# An antibody Fv against the biotin carboxyl carrier protein

One lysine, in a turn between two strands, distinguishes the biotin carboxyl carrier protein of acetyl-CoA carboxylase: it is where biotin is naturally attached. The target here was this protein from Pseudomonadota, and the binder was an antibody Fv. All structures were computer models, and all effects on binding were predicted from them, not measured.

Target sequence: MSPLPGTFYRKPSPDSENFKNDGDSVEIDDVVGLAEVMKSFHEIKSTVSGGKIQFLIEDGDAIMPGQVIAEVE

Starting Fv: VH: QVQLVESGGVVVQPGGSLRLSCAASGFTFSDASMHWVRQAPGKGLEWVSLISQSGAMKHYSDSVKGRFTISRDNSKNSLYLQMNSLRTEDTALYYCAKDHLSIYEGTYIDAWGQGTLVTVSS VL: QSVLTQPPSASGTPGQRVTISCSGSSAIIDEYGVNWYQHLPGTAPKLLIYSDNKRPSGVPDRFSGSKSGTSASLAISGLQSEDEADYYCAASLDYGRRVFGGGTKLTVL

Co-folded model of the target and the binder:
């Protein structure tokens, strides 16, 4: 879930690998993305351990507060 | 009060390596993006590198990419710059700098250290 | 070369008003926040202006910032001898990167 409005990024730069891909395992505090708000970059971290992440939005998509960006199953 | 104290600047030979440190206090270090900025003698300020809050995002100026590595240890409130393959043009006063990150005001560097002098000379 | 261009020097006499320009592309200058820094020799740089025209606490109101089109300006009114310093504009680029102008050495005559 996104706490912030802005633009979502799945990777630290255009030429980089994603922080996580669909189906990857996650642990608490793993960085799964970045939210850009007014040129400030804020890390988005997993709040759960275990399970596999599935992203509901794409790199570069606009996001709203409370929007679910990924699920962990 | 925010304090940033750089250390590790010395005279080194071209091709050498050096690691700079910055001790941070007076703010929640793990919540801040951090930068290195340098100033060569008689020159202006040059942005060198940034690192995000946990270190997940790192970026470098083209002049240092591939030779310098930024890192941080949030348990020690410390920022680092590993400098390899040093050149005479890397001679500069190196500043540790802290971002202000705000969803309402954007971002800007709001605090600087005093700098540590690196001299690359044969 | 810097993508932000400043005159290399400026001068004035005490009490005058001096303006320092900072030019760049509209993509850079129209981004959020052109910032200005004062750098006195032997000290850490100091934030004077953030978000184009806002002053941090402790910065006198004789320092002001503005921008228009592809240019930003720092104005110093009531010039004082302690204002003799280097002045840098700065902006954000993509991915949190920063750029500084080349700097302007202000001399108070």
């Amino acid at each position: 879930m996104s706490p912030l409005p802005g633009t979502f990024y799945r990777k630290p730069s255009p030429d980089s690998e994603n922080f996580k891909n669909d189906g990857d395992s996650v642990e608490i505090d793993d960085v799964v993305g970045l939210a850009e708000v007014m040129k400030s970059f804020h890390e988005i971290k997993s709040t759960v351990s275990g399970g596999k992440i599935q992203f509901l939005i794409e790199d570069g998509d606009a996001i709203m507060p409370g929007q679910v960006i990924a699920e962990v199953e | 009060q925010v304090q940033l104290v750089e250390s590790g600047g010395v005279v080194v030979q071209p091709g050498g390596s050096l690691r700079l440190s910055c001790a941070a206090s007076g703010f929640t270090f793990s919540d801040a993006s951090m930068h290195w900025v340098r100033q060569a003698p008689g020159k202006g300020l040059e942005w060198v590198s940034l690192i995000s809050q946990s270190g997940a995002m790192k970026h470098y100026s083209d002049s240092v990419k591939g030779r310098f590595t930024i890192s941080r240890d949030n348990s020690k409130n410390s920022l680092y710059l590993q400098m390899n393959s040093l050149r005479t043009e890397d001679t500069a006063l190196y500043y540790c700098a802290k971002d202000h990150l705000s969803i309402y005001e954007g971002t800007y560097i709001d605090a600087w250290g005093q700098g540590t002098l690196v001299t690359v000379s044969s | 070369q810097s993508v932000l261009t400043q005159p290399p020097s400026a001068s004035g006499t005490p009490g005058q008003r001096v303006t320092i320009s900072c030019s760049g592309s509209s993509a850079i200058i129209d981004e959020y926040g052109v910032n200005w820094y004062q750098h006195l020799p032997g000290t850490a740089p100091k934030l004077l202006i953030y978000s184009d025209n806002k002053r941090p606490s402790g910065v006198p109101d004789r320092f002001s910032g503005s921008k228009s089109g592809t240019s930003a300006s720092l104005a110093i009114s009531g010039l004082q001898s302690e204002d003799e310093a280097d002045y840098y504009c700065a902006a954000s680029l993509d991915y949190g990167r920063r750029v500084f102008g080349g700097g302007t050495k202000l001399t108070v005559l």

Numbering runs sequentially along each chain. Binder residues are marked VH or VL, and unmarked residues belong to the target. Each trial was compared with the parent sequence, the best design up to that point. The starting Fv could not be placed reliably on the target.

## CDR-L3 and the heavy-chain loops

Trial 1 combined VH S102Q with VL S92N and G96A, after which the target was predicted to be bound worse than by the parent sequence. All three mutations added bulk, in CDR-H3 and CDR-L3. Neither Fv had a trustworthy placement, so contacts could not explain the difference. The mutations were dropped.

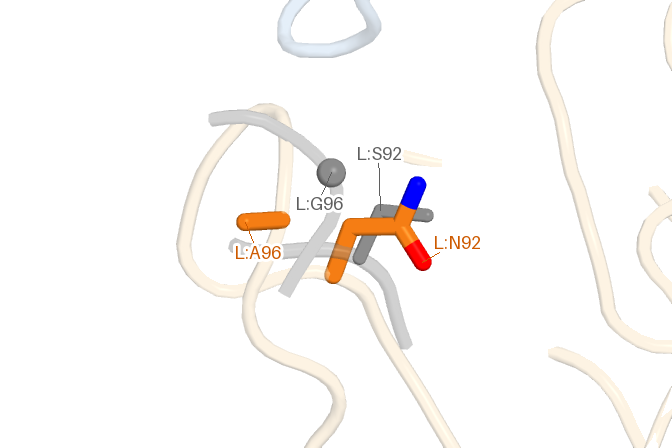
VL S92N and G96A, with the old binder laid onto the new pose, old side chains gray and new ones orange; target residues, blue in the close-ups, are too distant to appear here. In every panel, a dashed line is a polar contact in that particular model; the discussion ignores those that don't recur across predictions.

In trial 2, with VH S52I and VL S92T, predicted engagement of the target intensified. A defined complex emerged, with VH Ile52 of CDR-H2 lying against Glu43 and VL Thr92 of CDR-L3 against Lys39. Both new side chains are β-branched and offer more nonpolar surface than serine, which may have suited the hydrocarbon stems of these charged target residues. Their contributions could not be separated, and both were carried forward.

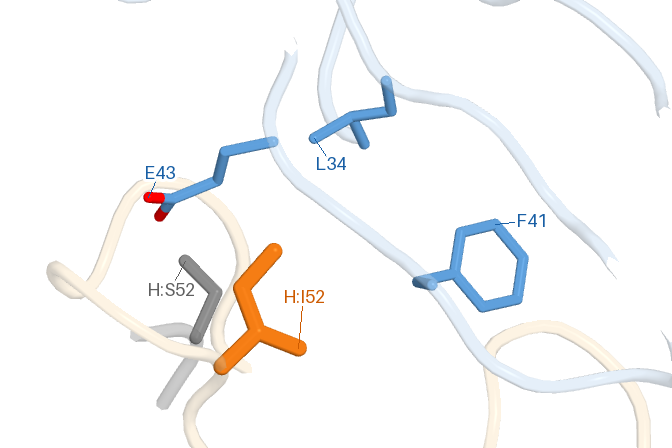
VH S52I beside target Leu34, Phe41 and Glu43.

For the VH G106Q and VL G96R variant of trial 3, computed binding strength shrank sharply. VH Gly106 had grazed Met38, and VL Gly96 had grazed Lys39 and Phe41. With long side chains at both positions, the model no longer found a reliable fit. Crowding, or a positive arginine near Lys39, may have been responsible. The parent sequence stood.

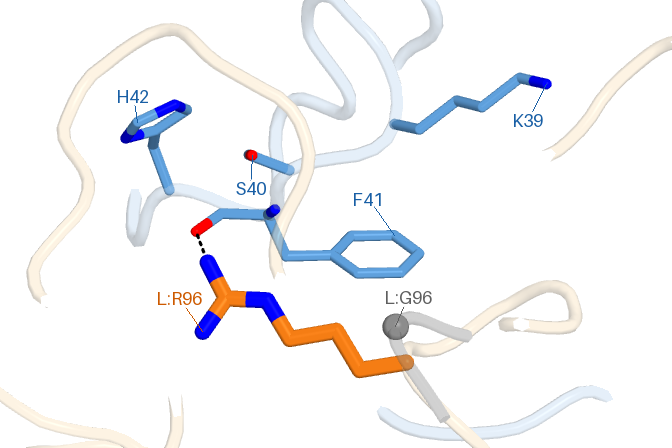
VL G96R with target Lys39, Ser40, Phe41 and His42.

Trial 4 introduced VH S54R and VL G96P, and the target was expected to be bound far worse. VH Ser54 had hydrogen-bonded to Glu43 through both backbone and hydroxyl, while VL Gly96 had sat at the edge of Lys39 and Phe41. The variant's placement was uncertain. Arginine complements glutamate in charge but may have been too long to replace a close hydroxyl bond, and proline may have distorted CDR-L3. Both were discarded.

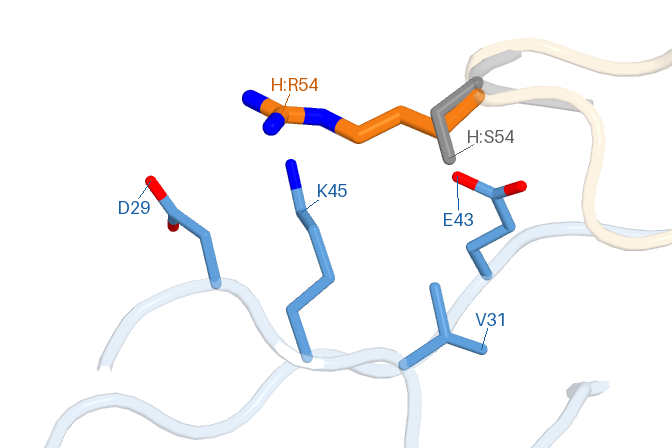
VH S54R with target Asp29, Val31, Glu43 and Lys45.

## Around the Val37–His42 hairpin

With VH I103E, VH T107A and VL G96E in trial 5, modelled engagement intensified. Where VL Gly96 had made only glancing contact, VL Glu96 rested against Ser40 and Phe41 and hydrogen-bonded to the Phe41 backbone. Backbone groups at a strand edge are good partners for a polar side chain long enough to reach them. Neighboring VL Tyr95 gained contact with Ser13 and Phe41.

In CDR-H3, VH Ala107 kept the threonine's contacts with Lys39 and Ser40. VH Glu103 only brushed Val37, Met38 and His42, whereas the isoleucine had lain firmly against Val37 and His42. The contacts thus suggested CDR-L3 as the source of the gain, although no mutation was tested alone. All three entered the parent sequence.

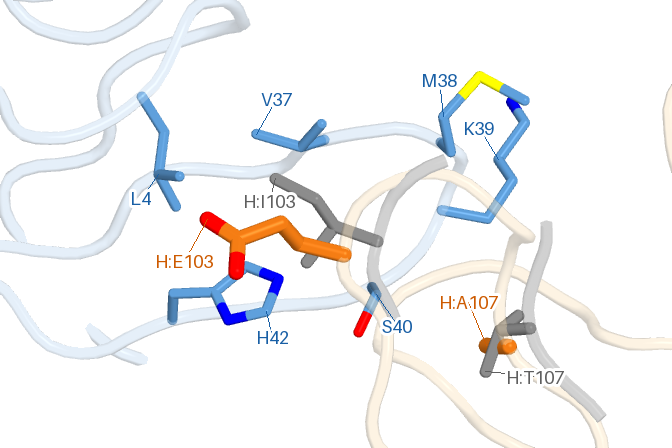
VH I103E and T107A near target Val37, Met38, Lys39, Ser40 and His42.

For trial 6, which joined VH E103Q and A107Y to VL Y95I, predicted binding strength fell steeply. VL Tyr95 had covered Ser13, Pro14 and Phe41, VH Ala107 had fitted against Lys39 and Ser40, and VH Glu103 had made light contact around Val37. No dependable complex remained. Isoleucine lacks the flat ring that suits proline and phenylalanine, and tyrosine may have overfilled the alanine's space. None was kept.

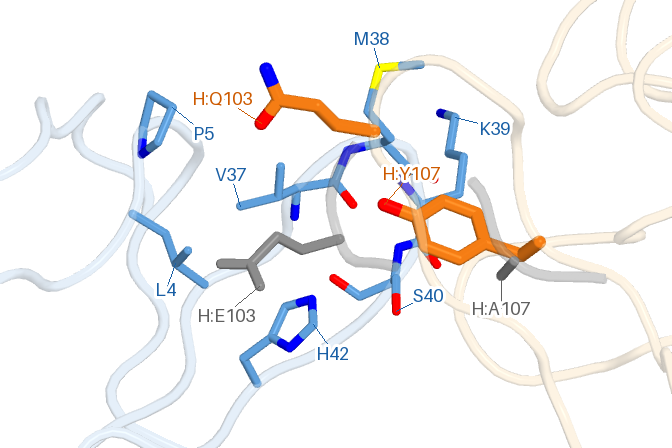
VH A107Y and E103Q, laid onto the earlier design's pose, near target Val37, Met38, Lys39, Ser40 and His42.

## The partners of Phe41

After VH I52Y and Q53N in trial 7, the target was predicted to be bound far worse. In the parent sequence, VH Ile52 had met Glu43 and VH Gln53 had hydrogen-bonded to the Phe41 backbone; the variant could not be positioned with confidence. Asparagine keeps the amide but is one carbon shorter, so it may have fallen short of the strand. Tyrosine may also have been too bulky. Both were rejected.

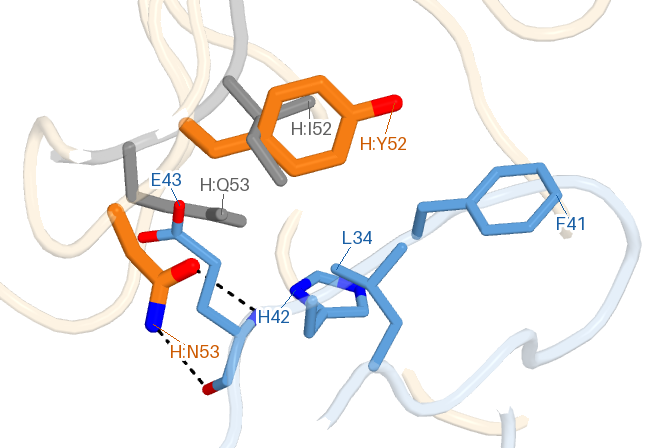
VH I52Y and Q53N with target Leu34, Phe41, His42 and Glu43.

In trial 8, computed engagement by the VH Q53E and VL Y95G variant waned greatly, and the binding mode became uncertain. Glutamate matches glutamine in length but cannot donate a hydrogen bond, which would matter if VH Gln53 bonded to the Phe41 carbonyl. Glycine removed the ring that had covered Ser13, Pro14 and Phe41. Either loss could have sufficed, and the parent sequence was retained.

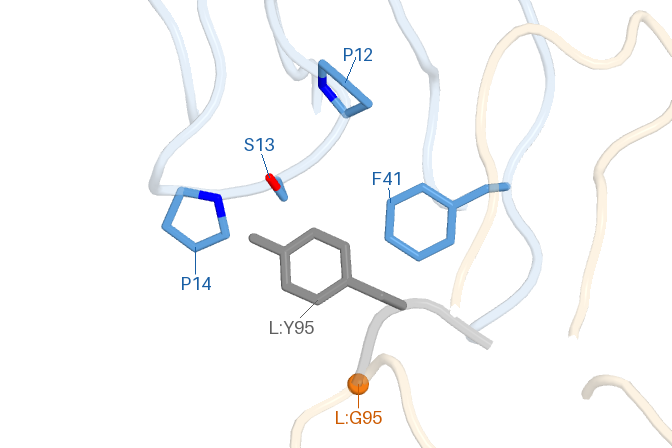
VL Y95G, laid onto the earlier design's pose, with target Pro12, Ser13, Pro14 and Phe41.

## The CDR3 loops and their neighbors

For the VH L101G and VL L93G variant of trial 9, predicted binding strength grew. Neither leucine had touched the target consistently, and the glycines only skimmed His42 and Lys39, respectively. The clearer changes were nearby: VH Glu103 settled against Pro3 and Val37, and the backbone of VL Thr92 gained a hydrogen bond to Lys39. Removing bulk perhaps let both CDR3 loops adjust to the hairpin. Both glycines were adopted.

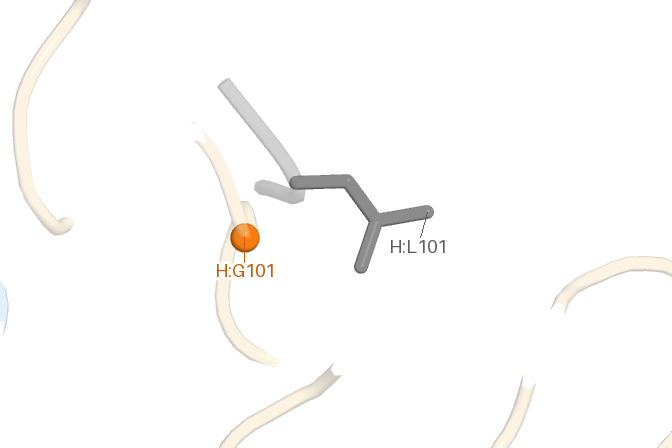
VH L101G, with no target residue near enough to be drawn.

Trial 10 made VH I52S, S54V and E105L, and the target was expected to be bound much worse. VH Ile52 and Ser54 had both held Glu43, whereas VH Glu105 had only just reached Met38. The variant had no reliable orientation. Valine cannot supply serine's hydroxyl bond, so a weakened hold on Glu43 was a plausible cause, though not an isolated one. The set was dropped.

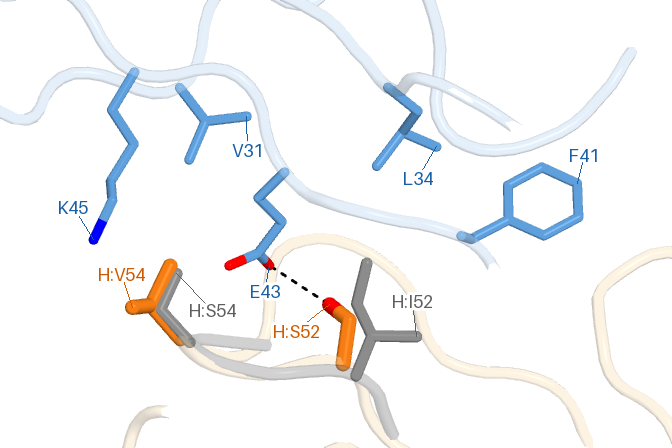
VH S54V and I52S with target Val31, Leu34, Phe41, Glu43 and Lys45.

With VH S102L, VH E103N and VL Y95Q in trial 11, modelled engagement waned severely, leaving no credible fit. VH Ser102 had lain just within reach of Ser40 and His42, where leucine may have been cramped. Asparagine shortened a side chain that had extended to Ser2, Pro3, Val37 and His42. Glutamine took away the aromatic surface of VL Tyr95 at Ser13, Pro14 and Phe41. The parent sequence stayed.

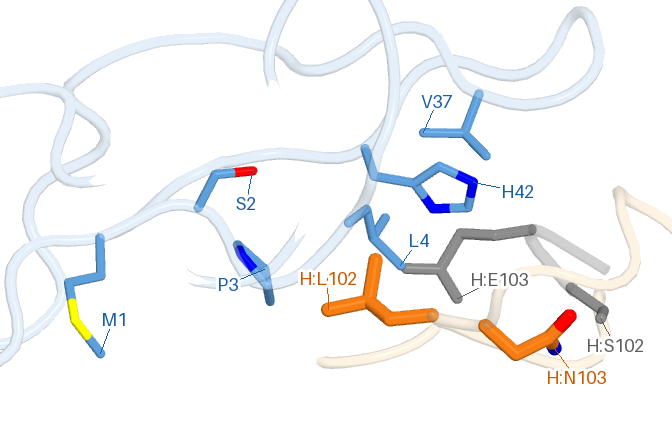
VH E103N and S102L near target Ser2, Pro3, Val37 and His42.

## The Lys39 turn and the strand beyond it

For trial 12, VH E105I with VL D30I, computed binding strength shrank markedly. VL Asp30 of CDR-L1 had formed a salt bridge with Lys39, and VH Glu105 had grazed Met38. Neither isoleucine made lasting contact, and VL Thr92 also lost its packing and backbone hydrogen bond with Lys39. The aspartate's negative charge had probably helped hold the lysine in place for its other partners. Neither mutation was kept.

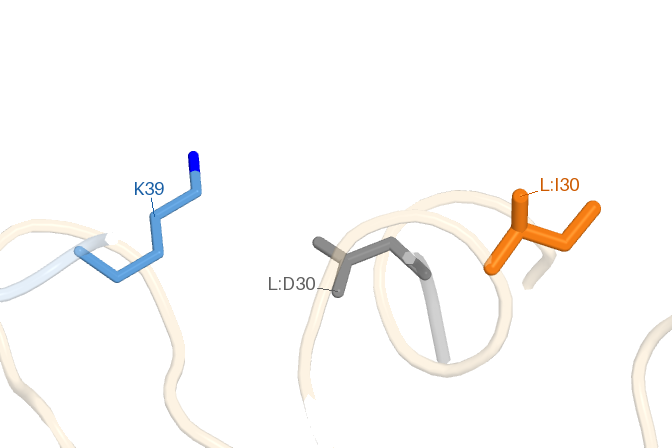
VL D30I with target Lys39.

Trial 13 restored two starting residues through VH I52S and VL E96G, and the target was predicted to be bound far worse. VL Gly96 merely brushed Phe41, without the glutamate's backbone bond or its contact with Ser40. VH Ser52 still touched Glu43 and even hydrogen-bonded to it, but VH Gly55 lost its backbone bond to Glu43 and VH Ala56 lost contact with it too. Isoleucine may therefore have helped to seat CDR-H2. The new hydrogen bond did not offset the combined losses, and the parent sequence stood.

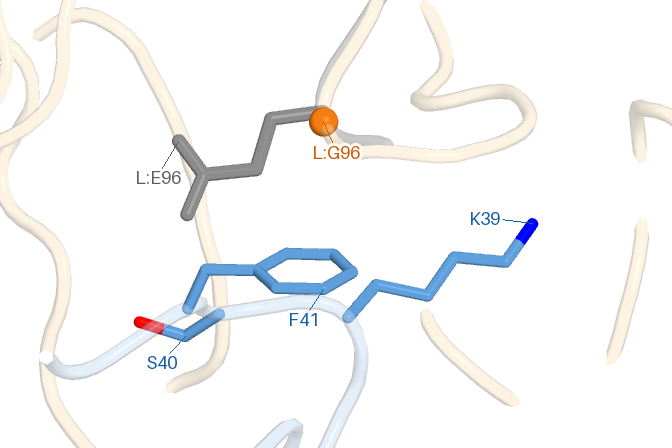
VL E96G with target Lys39, Ser40 and Phe41.

In trial 14, predicted engagement by the VL Y95E and E96Q variant waned sharply, and the complex was no longer well defined. Glutamate put a charge where the tyrosine ring had met Ser13, Pro14 and Phe41, a poor match for largely nonpolar surface. Glutamine might in principle have preserved the bond from VL Glu96 to the Phe41 backbone, so its own effect remained unclear. Both were rejected.

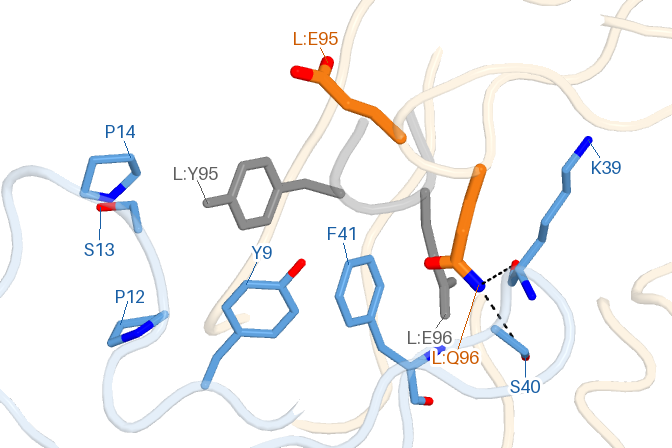
VL E96Q and Y95E with target Tyr9, Pro12, Ser13, Pro14, Lys39, Ser40 and Phe41.

For the VH Y108F and VL R98K variant of trial 15, expected binding strength grew. These conservative CDR3 mutations removed a hydroxyl and exchanged one positive group for another, and neither position contacted the target steadily before or after. Elsewhere, the VH Gly101 backbone gained a hydrogen bond to Ser40 and VH Ala107 renewed contact with Lys39, while VH Glu103 left Pro3. The effect was presumably indirect, through loop shape. Both were carried forward.

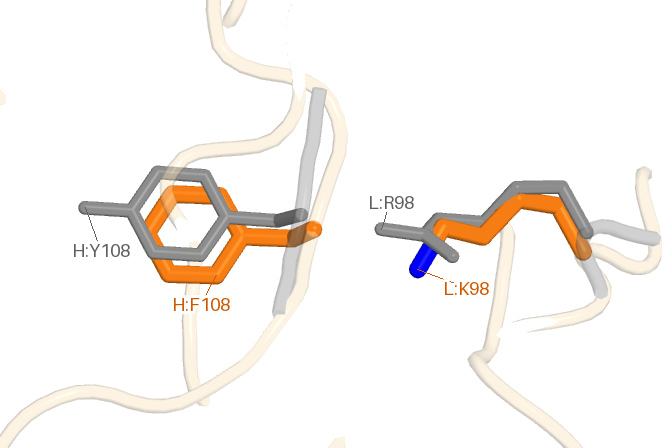
VH Y108F and VL R98K, with no target residue close enough to be drawn.

## The whole interface

The trial 15 variant was the best overall, with a confidently modelled interface and far better predicted binding than the starting Fv. It carried VH S52I, L101G, I103E, T107A and Y108F, and VL S92T, L93G, G96E and R98K.

Final Fv: VH: QVQLVESGGVVVQPGGSLRLSCAASGFTFSDASMHWVRQAPGKGLEWVSLIIQSGAMKHYSDSVKGRFTISRDNSKNSLYLQMNSLRTEDTALYYCAKDHGSEYEGAFIDAWGQGTLVTVSS VL: QSVLTQPPSASGTPGQRVTISCSGSSAIIDEYGVNWYQHLPGTAPKLLIYSDNKRPSGVPDRFSGSKSGTSASLAISGLQSEDEADYYCAATGDYERKVFGGGTKLTVL

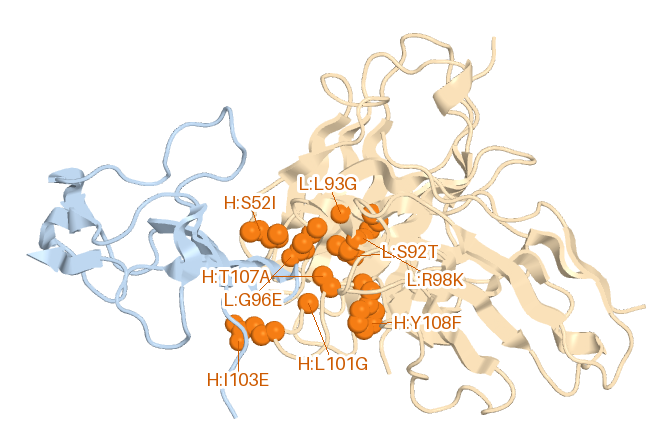
The final complex, target pale blue and binder pale orange, with side chains that differ from the start shown as orange spheres.

The predictions favored a binder that held the target from Lys39 to Glu43. Lys39 was best served by a negative charge at VL Asp30, with packing from VL Tyr32, VL Thr92 and the small VH Ala107. The Phe41 backbone took hydrogen bonds from long polar side chains, VH Gln53 and VL Glu96. Glu43 was cradled by the branched VH Ile52, the hydroxyl of VH Ser54 and the CDR-H2 backbone.

Beside this stretch, the models favored an aromatic ring at VL Tyr95, spanning Tyr9, Ser13, Pro14 and Phe41. The untested VH Met57 added nonpolar contact with Pro12, Leu34 and Phe41, and VH Glu103 reached Val37 and His42. Glycines at VH 101 and VL 93 appeared to give the loops room.

Because mutations always came in groups, the cautions are inferences. The predictions argued against removing the VL Tyr95 ring, the VL Asp30 charge or the VH Ser54 hydroxyl, against shortening or charging VH Gln53, and against arginine or proline at VL 96. They also disfavored added bulk at VH 102, 106 and 107, where CDR-H3 ran close to the hairpin.